# Side-chain changes in a minibinder against a bacterial serine/threonine protein phosphatase

A loop phenylalanine, ringed by binder side chains, was the most distinctive residue of the site on this bacterial serine/threonine protein phosphatase. The 72-residue minibinder laid its second and third helices along the strand leading to it. Every structure and binding outcome described here was computed, and none was measured.

Target sequence: MLQVKDTLRATVHLSFDGRVCKTYHGPDAPQRFAQEVKILRHLEARGCNFVPKLLEADAEKLRIVTTNCGSRVEHLDAERTKSLFAELEPFGVRHDDPDMRNVTYRQKDGRFCIIDFEFATLLPDAGDSVHDRP

Starting binder: QSIIDILYERMEKLGISQKYRNDNYKGMKWQVEDFEKENPDASEEDYQELREDLEKLFDLIAEDYEKYKAKQ

The two are predicted to dock like this:
């Protein structure tokens, strides 16, 4: 029953100024929007440069605007895909949907990029457990 | 006959350049493919809802195009 009916979970278009616009729809859209925003801000704060940069977030419309990380790759072998997603771990993020469909190629600098962080997880224990004894 | 072909023609009628029409058509095509992969048992009602979502996406593209033109 719960997952019997499904539609587009998000729609994406390229704006004419070269930015990516994504709008969240359907089940848990507010939560998925919020997670993407949280993760992208976290990654930007830590200097991760192979993910979209969050430019705008509109919680009322459930819409984000980001930089363009290029087109989805058509082919990438499983070992390279796994390695690419593992590059997020030093930044404290696990993607949790490590599929080639979430990999793009940014032609400007020749970099494979990762998109779509609605399922991503912040890794919880980097450094906090060591110091906080008060 | 497909909804994304219809929407492509509407973009053309609005005067949206071939580059931007092609880019957004490709994006719509990927979204349909993702839907079909995730919903192999999709009903006629599910496909109607997909078409409605794509029409809403077209409305956003058209709105963005009008804003772009205003900045020229």
């Amino acid at each position: 029953m719960l997952q019997v009916k499904d539609t587009l979970r998000a729609t994406v278009h390229l704006s004419f100024d070269g930015r990516v616009c994504k709008t969240y729809h359907g089940p848990d859209a507010p939560q998925r929007f919020a997670q993407e925003v949280k993760i992208l801000r976290h990654l930007e704060a830590r200097g991760c440069n192979f993910v979209p940069k969050l430019l705008e977030a509109d919680a009322e419309k459930l819409r984000i605007v980001t930089t363009n990380c290029g087109s989805r790759v058509e082919h990438l072998d499983a070992e390279r895909t796994k390695s690419l997603f593992a590059e997020l771990e030093p930044f404290g993020v696990r993607h949790d949907d490590p599929d080639m469909r979430n990999v793009t190629y940014r032609q400007k600098d020749g970099r494979f990029c990762i998109i779509d962080f609605e399922f991503a997880t912040l890794l919880p224990d980097a450094g906090d457990s060591v110091h906080d004894r008060p | 006959q497909s909804i994304i072909d219809i929407l492509y023609e509407r973009m053309e009628k609005l005067g949206i350049s071939q580059k931007y029409r092609n880019d957004n058509y490709k994006g719509m095509k990927w979204q349909v493919e993702d839907f079909e992969k995730e919903n192999p048992d999709a009903s006629e009602e599910d496909y109607q809802e997909l078409r409605e979502d794509l029409e809403k996406l077209f409305d956003l593209i058209a709105e963005d195009y009008e804003k772009y033109k205003a900045k020229q």

Each variant was made from, and compared with, the baseline, meaning the best design up to that point. Target residues are labelled as such, and all others belong to the binder.

Variant 1. Once aspartate was introduced in place of Tyr20, the design became a much tighter predicted binder. The tyrosine, in helix 2, had rested against target Phe16 and hydrogen-bonded to its backbone. Aspartate kept only the packing, while Asp46 gained a contact with target Lys5. These contacts did not readily explain so large a gain. The variant became the baseline.

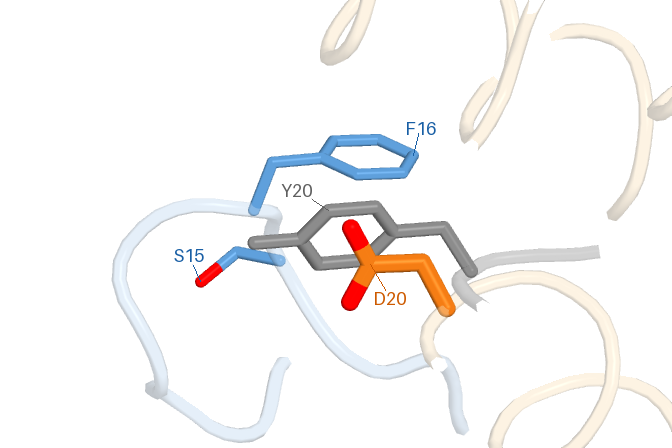
Aspartate in place of Tyr20 near target Ser15 and Phe16, with the old side chain gray, the new one orange and target residues blue. In every panel, a dashed line is a polar contact in that particular model; the discussion ignores those that don't recur across predictions.

Variant 2. With tyrosines in place of Trp30 and Leu57, predicted binding moved sharply downward. In helix 2, Tyr30 kept the tryptophan's contact with target Arg72 but lost target Ser71. In helix 3, Tyr57 still covered target Thr11, Val12 and His13, adding a hydrogen bond to the valine's backbone. However, Gln31, Asp46 and Asp53 lost packing contacts, suggesting a poorer overall fit. Neither change was isolated or kept.

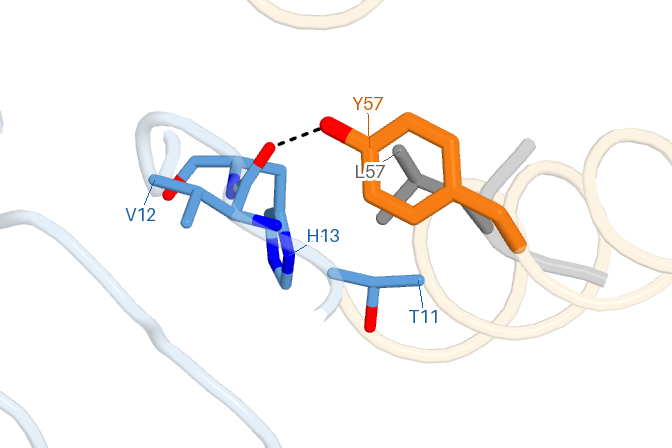
Tyrosine in place of Leu57, with target Thr11, Val12 and His13.

Variant 3. Where lysine stood in place of Leu50, modelled affinity fell steeply. The helix 3 leucine had lain against target Leu8, whereas lysine found no lasting partner, and Gln31, Phe35 and Asp46 also lost contacts. A charged side chain probably suited this nonpolar spot poorly. Leu50 stayed.

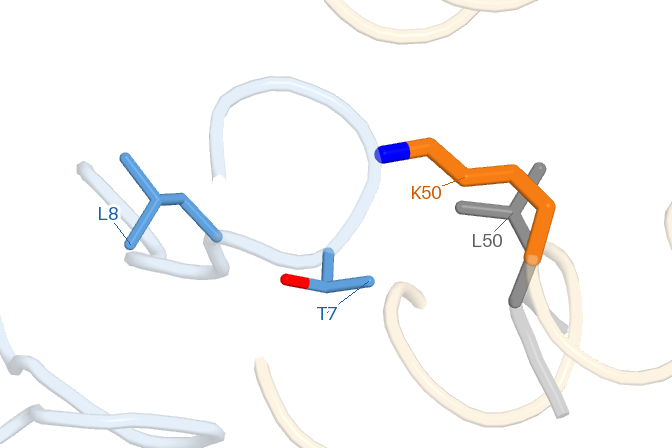
Lysine in place of Leu50, with target Thr7 and Leu8.

Variant 4. The thing to know about aspartate in place of Glu38, together with tryptophan in place of Tyr68, was that the pair strengthened the predicted interaction. In helix 2, Glu38 had only grazed target Arg9 and Arg101, but the shorter aspartate formed a salt bridge with the latter. In helix 3, Trp68 kept the tyrosine's packing against target Phe16 and added a hydrogen bond to its backbone. Either could have supplied the gain, and both entered the baseline.

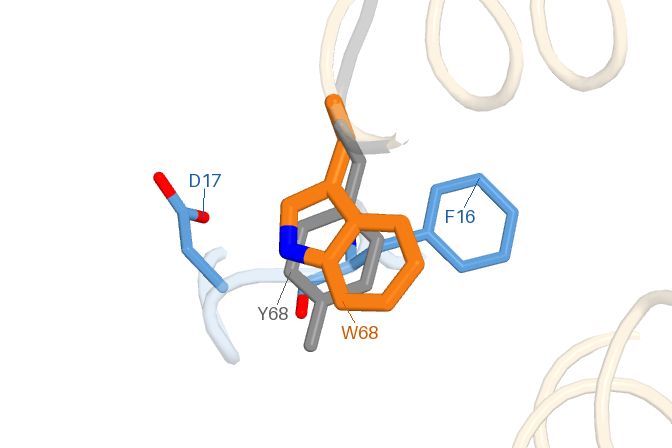
Tryptophan in place of Tyr68, with target Phe16 and Asp17.

Variant 5. The mutant with tyrosine in place of Asp34 was classed as affinity-reducing in the predictions. This helix 2 position traded a salt bridge with target Arg72 for packing against target Arg101. An aromatic ring beside one arginine apparently did not make up for a charge pair with the other, so Asp34 remained.

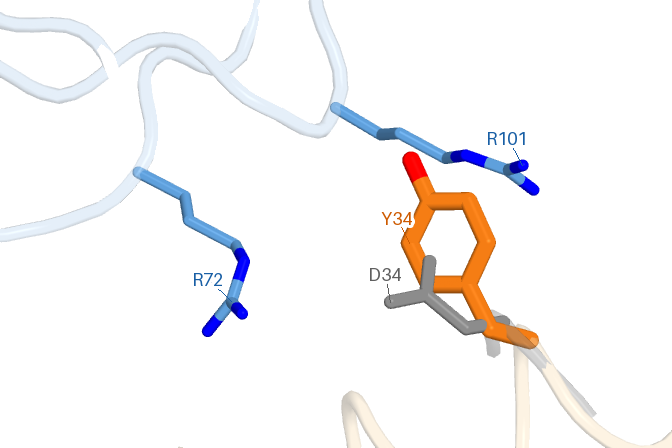
Tyrosine in place of Asp34, with target Arg72 and Arg101.

Variant 6. With isoleucine in place of Asn24 and leucine in place of Trp30, the computed interaction suffered badly. Asn24, in helix 2, had hydrogen-bonded to the backbone of target Leu14. Isoleucine, whose side chain cannot do so, met target Leu2 instead, and Leu30 lost the tryptophan's contact with target Arg72. The binder shifted, breaking the Gln31 hydrogen bond to target Val12 and the Asp38 salt bridge. Both changes were dropped, their separate costs unknown.

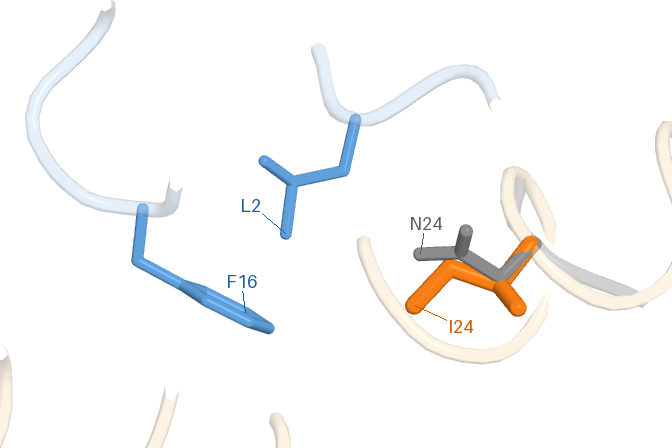
Isoleucine in place of Asn24, with target Leu2 and Phe16 and the old binder laid onto the new pose.

Variant 7. Once leucine was put in place of Asp20 and alanine in place of Gln31, the design became a far weaker predicted binder. Leu20 extended its position's contacts from target Phe16 to target Leu14 and Ser15. Ala31, in helix 2, gave up the glutamine's packing and backbone hydrogen bond at target Val12 and merely brushed target Leu8. Losing that bond was a plausible cause, although the leucine could also have contributed. Neither change was retained.

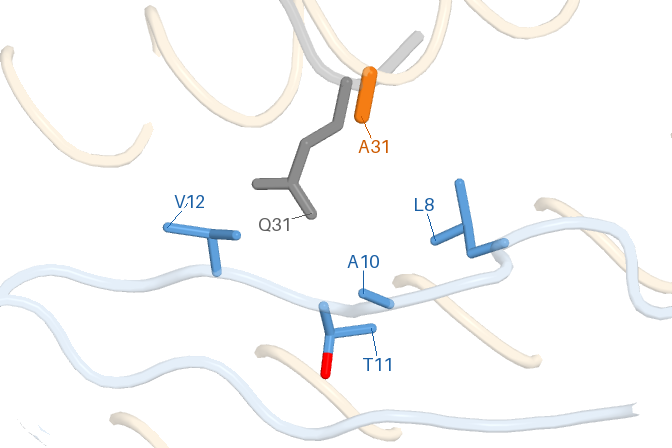
Alanine in place of Gln31, with target Leu8, Ala10, Thr11 and Val12.

Variant 8. For tyrosine in place of Ile16 and aspartate in place of Ile61, the direction of predicted binding was steeply downward. Loop position 16 still touched target Phe16. Ile61, in helix 3, had spanned target His13 and Phe16, whereas aspartate left the phenylalanine and hydrogen-bonded to the histidine and the backbone of target Met1. The binder moved, and Asn24 and Gln31 lost their bonds to the target backbone. A charge within the nonpolar cluster may have been responsible, but it was not tested alone. The baseline stood.

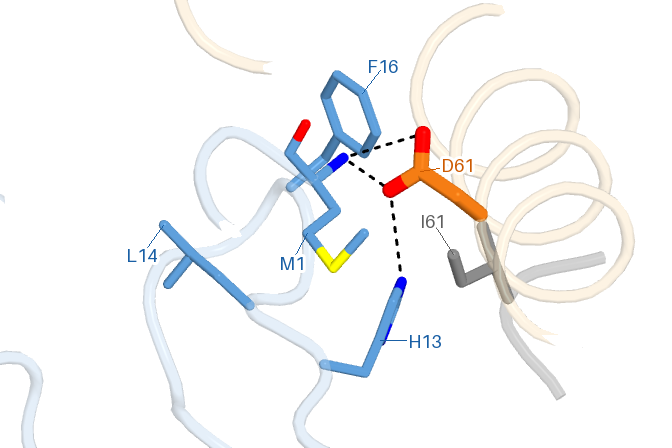
Aspartate in place of Ile61, with target Met1, His13, Leu14 and Phe16.

Variant 9. Where valine was used in place of Tyr65, expected affinity dropped a long way. Both side chains reached target Phe16 from helix 3, so the contacts did not account for the loss. Possibly the small, branched valine covered the ring less well than another aromatic did. Tyr65 was kept.

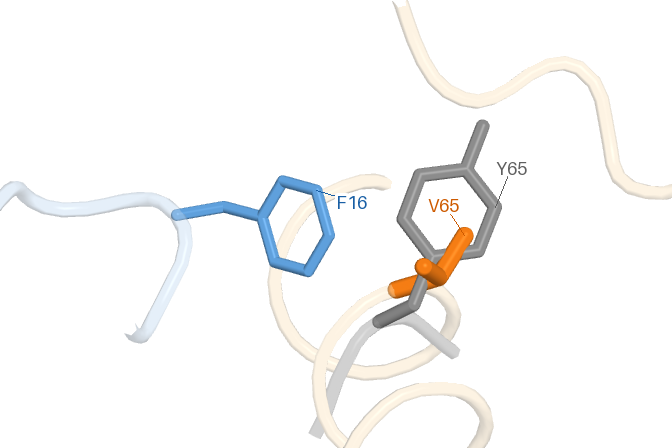
Valine in place of Tyr65, with target Phe16.

Variant 10. Asparagines in place of Asp38 and Asp46 greatly weakened the modelled interaction. Asn38 lost the salt bridge to target Arg101, and the bridge between Asp34 and target Arg72 disappeared too. Position 46, in helix 3, had no stable target contact before or after. This pointed to the charge at position 38, without excluding a contribution from 46. Both aspartates stayed.

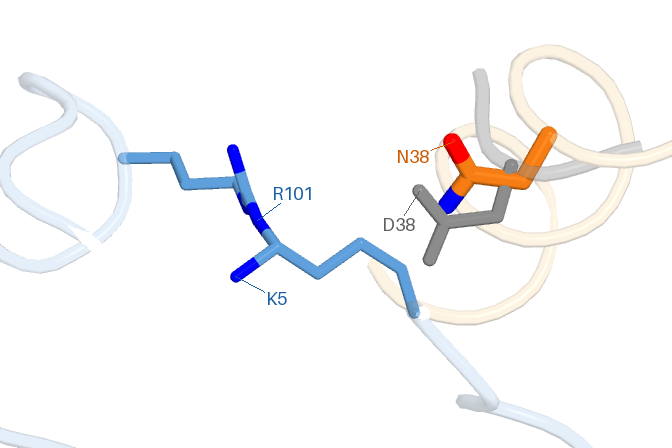
Asparagine in place of Asp38, with target Lys5 and Arg101.

Variant 11. Leucine in place of Asn24 was predicted to be strongly affinity-reducing. Leucine is close to asparagine in size but lacks its amide, and it leaned on target Phe16 instead of bonding to the backbone of target Leu14. Nonpolar contact seemed a poor substitute for a well-placed polar group, and the change was discarded.

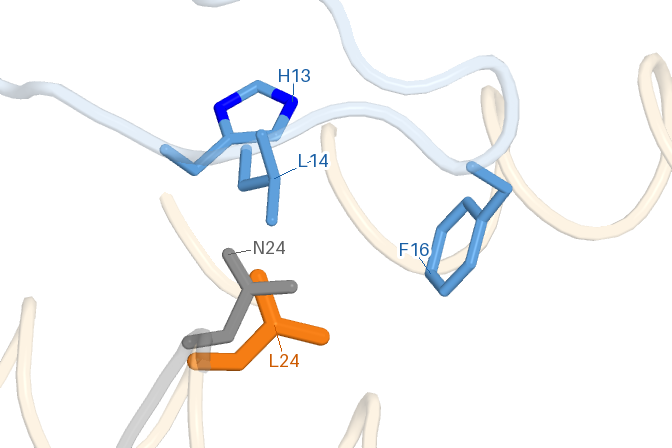
Leucine in place of Asn24, with target His13, Leu14 and Phe16.

Variant 12. The interaction between the target and the variant with histidine in place of Asn24 suffered heavily in the prediction. Histidine preserved the hydrogen bond to the backbone of target Leu14 and also touched target Phe16. Yet Asp23 came away from target Leu14, and Asp64 switched its hydrogen bond from target His13 to the backbone of target Phe16. The bond at position 24 was apparently not enough without asparagine's compact shape, and Asn24 remained.

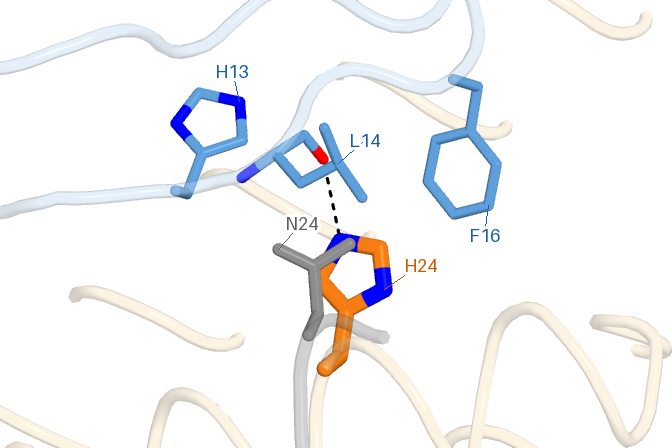
Histidine in place of Asn24, with target His13, Leu14 and Phe16.

Variant 13. Once tyrosine was introduced in place of Asn24 and isoleucine in place of Leu50, the design became a weaker predicted binder. Ile50 maintained the contact with target Leu8. Tyr24, like histidine, kept the bond to target Leu14 and reached target Phe16, but the binder shifted, costing Asp23 its packing and Gln31 its hydrogen bond. Bulk at position 24 was the likelier cause, though Ile50 was never tested separately. Neither was carried forward.

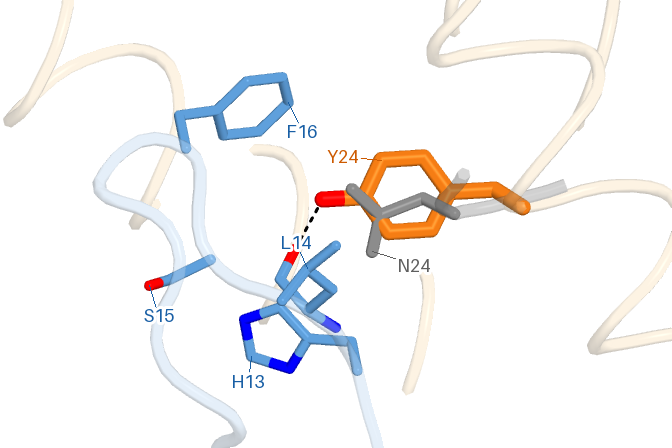
Tyrosine in place of Asn24, with target His13, Leu14, Ser15 and Phe16.

Variant 14. Where valine stood in place of Phe35, computed affinity declined. The helix 2 phenylalanine had only skimmed target Leu8, and valine made similarly faint contact with target Thr7 and Leu8. Leu57 lost its hold on target Thr11, so the larger ring may have mattered indirectly, by supporting nearby packing. Phe35 stayed.

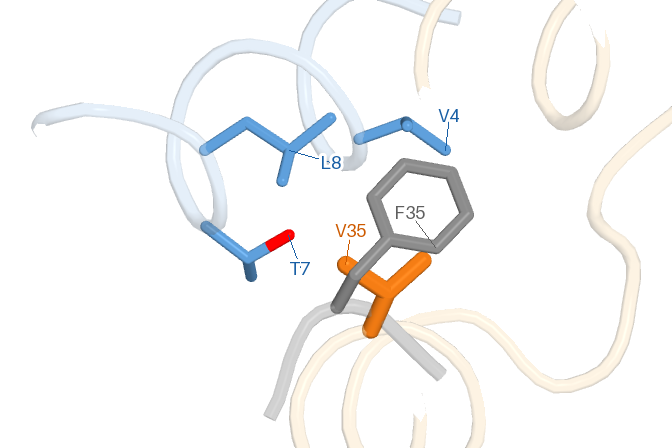
Valine in place of Phe35, with target Val4, Thr7 and Leu8.

Variant 15. With tyrosine in place of Phe35 and methionine in place of Leu57, predicted affinity was roughly preserved. Tyr35 settled against target Thr7 and Leu8 more fully than phenylalanine had, and Met57 took over the leucine's contacts with target Thr11 and His13. Retaining an aromatic ring and a nonpolar chain probably made the pair tolerable. The baseline was unchanged.

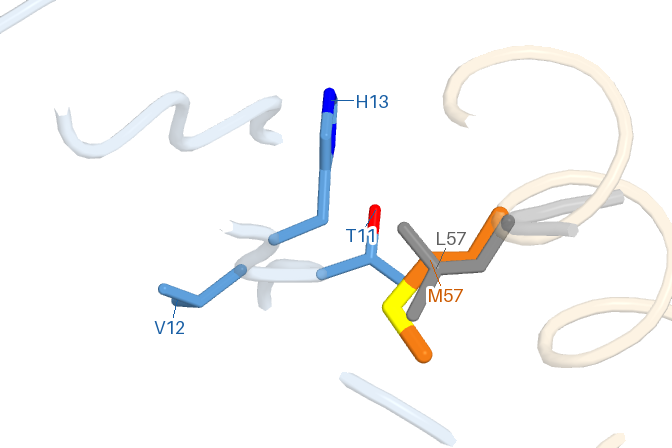
Methionine in place of Leu57, with target Thr11, Val12 and His13.

Variant 16. The thing to know about leucine in place of Asp53 was that it strengthened the modelled interaction. The helix 3 aspartate had touched target Leu8 and hydrogen-bonded to its backbone. Leucine gave up the bond but spread across target Leu8, Thr11 and His25, while Gln31 moved its backbone bond from target Val12 to target Ala10. Broader nonpolar coverage appeared to outweigh the lost hydrogen bond, and Leu53 joined the baseline.

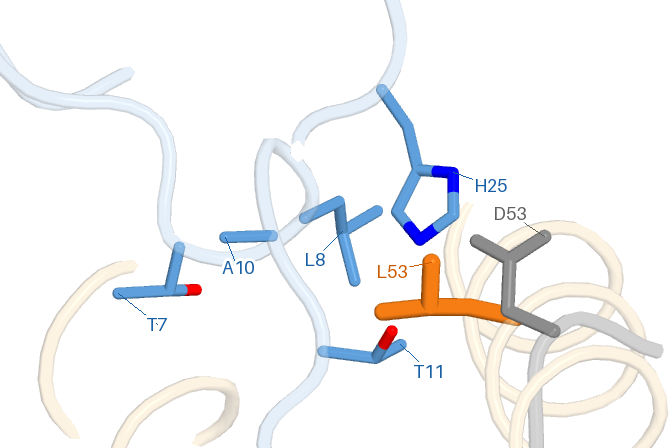
Leucine in place of Asp53, with target Thr7, Leu8, Ala10, Thr11 and His25.

Variant 17. Valine in place of Ile16 came out as about affinity-neutral in the predictions. Both branched side chains met target Phe16 from the binder's loop, suggesting that isoleucine's extra carbon added little. The baseline kept Ile16.

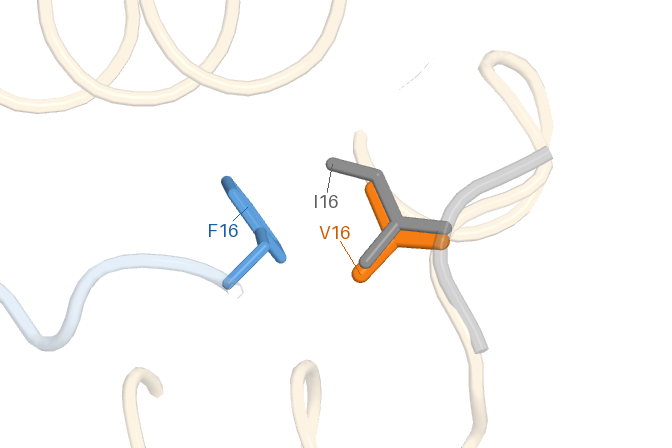
Valine in place of Ile16, with target Phe16.

Variant 18. With glycine in place of Asp38, the predicted interaction suffered. Glycine lost both the packing against target Thr7 and the salt bridge to target Arg101. As in variant 10, Asp34 also parted from target Arg72, suggesting that Asp38 helped hold both bridges. Glycine may have loosened the helix as well. Asp38 was retained.

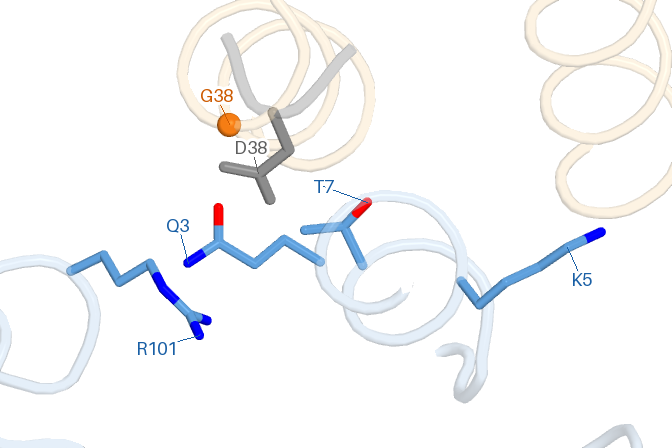
Glycine in place of Asp38, with target Gln3, Lys5, Thr7 and Arg101.

The best design overall was variant 16, which differed from the start by carrying Asp20, Asp38, Leu53 and Trp68. It was predicted to bind far better than the starting binder, and its interface was modelled with confidence.

Final binder: QSIIDILYERMEKLGISQKDRNDNYKGMKWQVEDFEKDNPDASEEDYQELRELLEKLFDLIAEDYEKWKAKQ

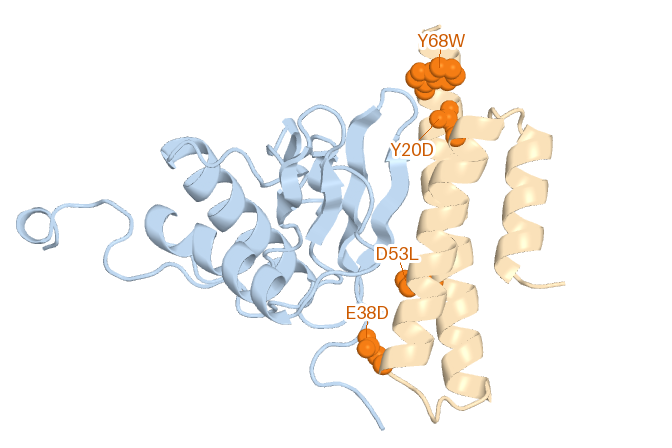
The final complex, with the target pale blue, the binder pale orange and side chains that differ from the start as orange spheres.

Around target Phe16, the predictions favored a nonpolar, partly aromatic enclosure: isoleucine or valine at position 16, with Ile61, Tyr65 and Trp68, the last introduced only alongside Asp38. At position 20 they preferred aspartate to tyrosine, for unclear reasons. Along target Leu8, Thr11, His13 and His25 they favored nonpolar chains at positions 50, 53 and 57, with an aromatic ring at 35.

The favored polar contacts were amides at Asn24 and Gln31, bonding to the target backbone, and acids at Asp34 and Asp38, pairing with target Arg72 and Arg101. Every variant that replaced Asn24 fared worse, even when its hydrogen bond survived. The predictions also argued against removing either acid, shrinking the rings at 35 and 65, or placing a charge at 50. On the less direct evidence of paired changes, they disfavored a charge at 61 and the replacement of Trp30 or Gln31.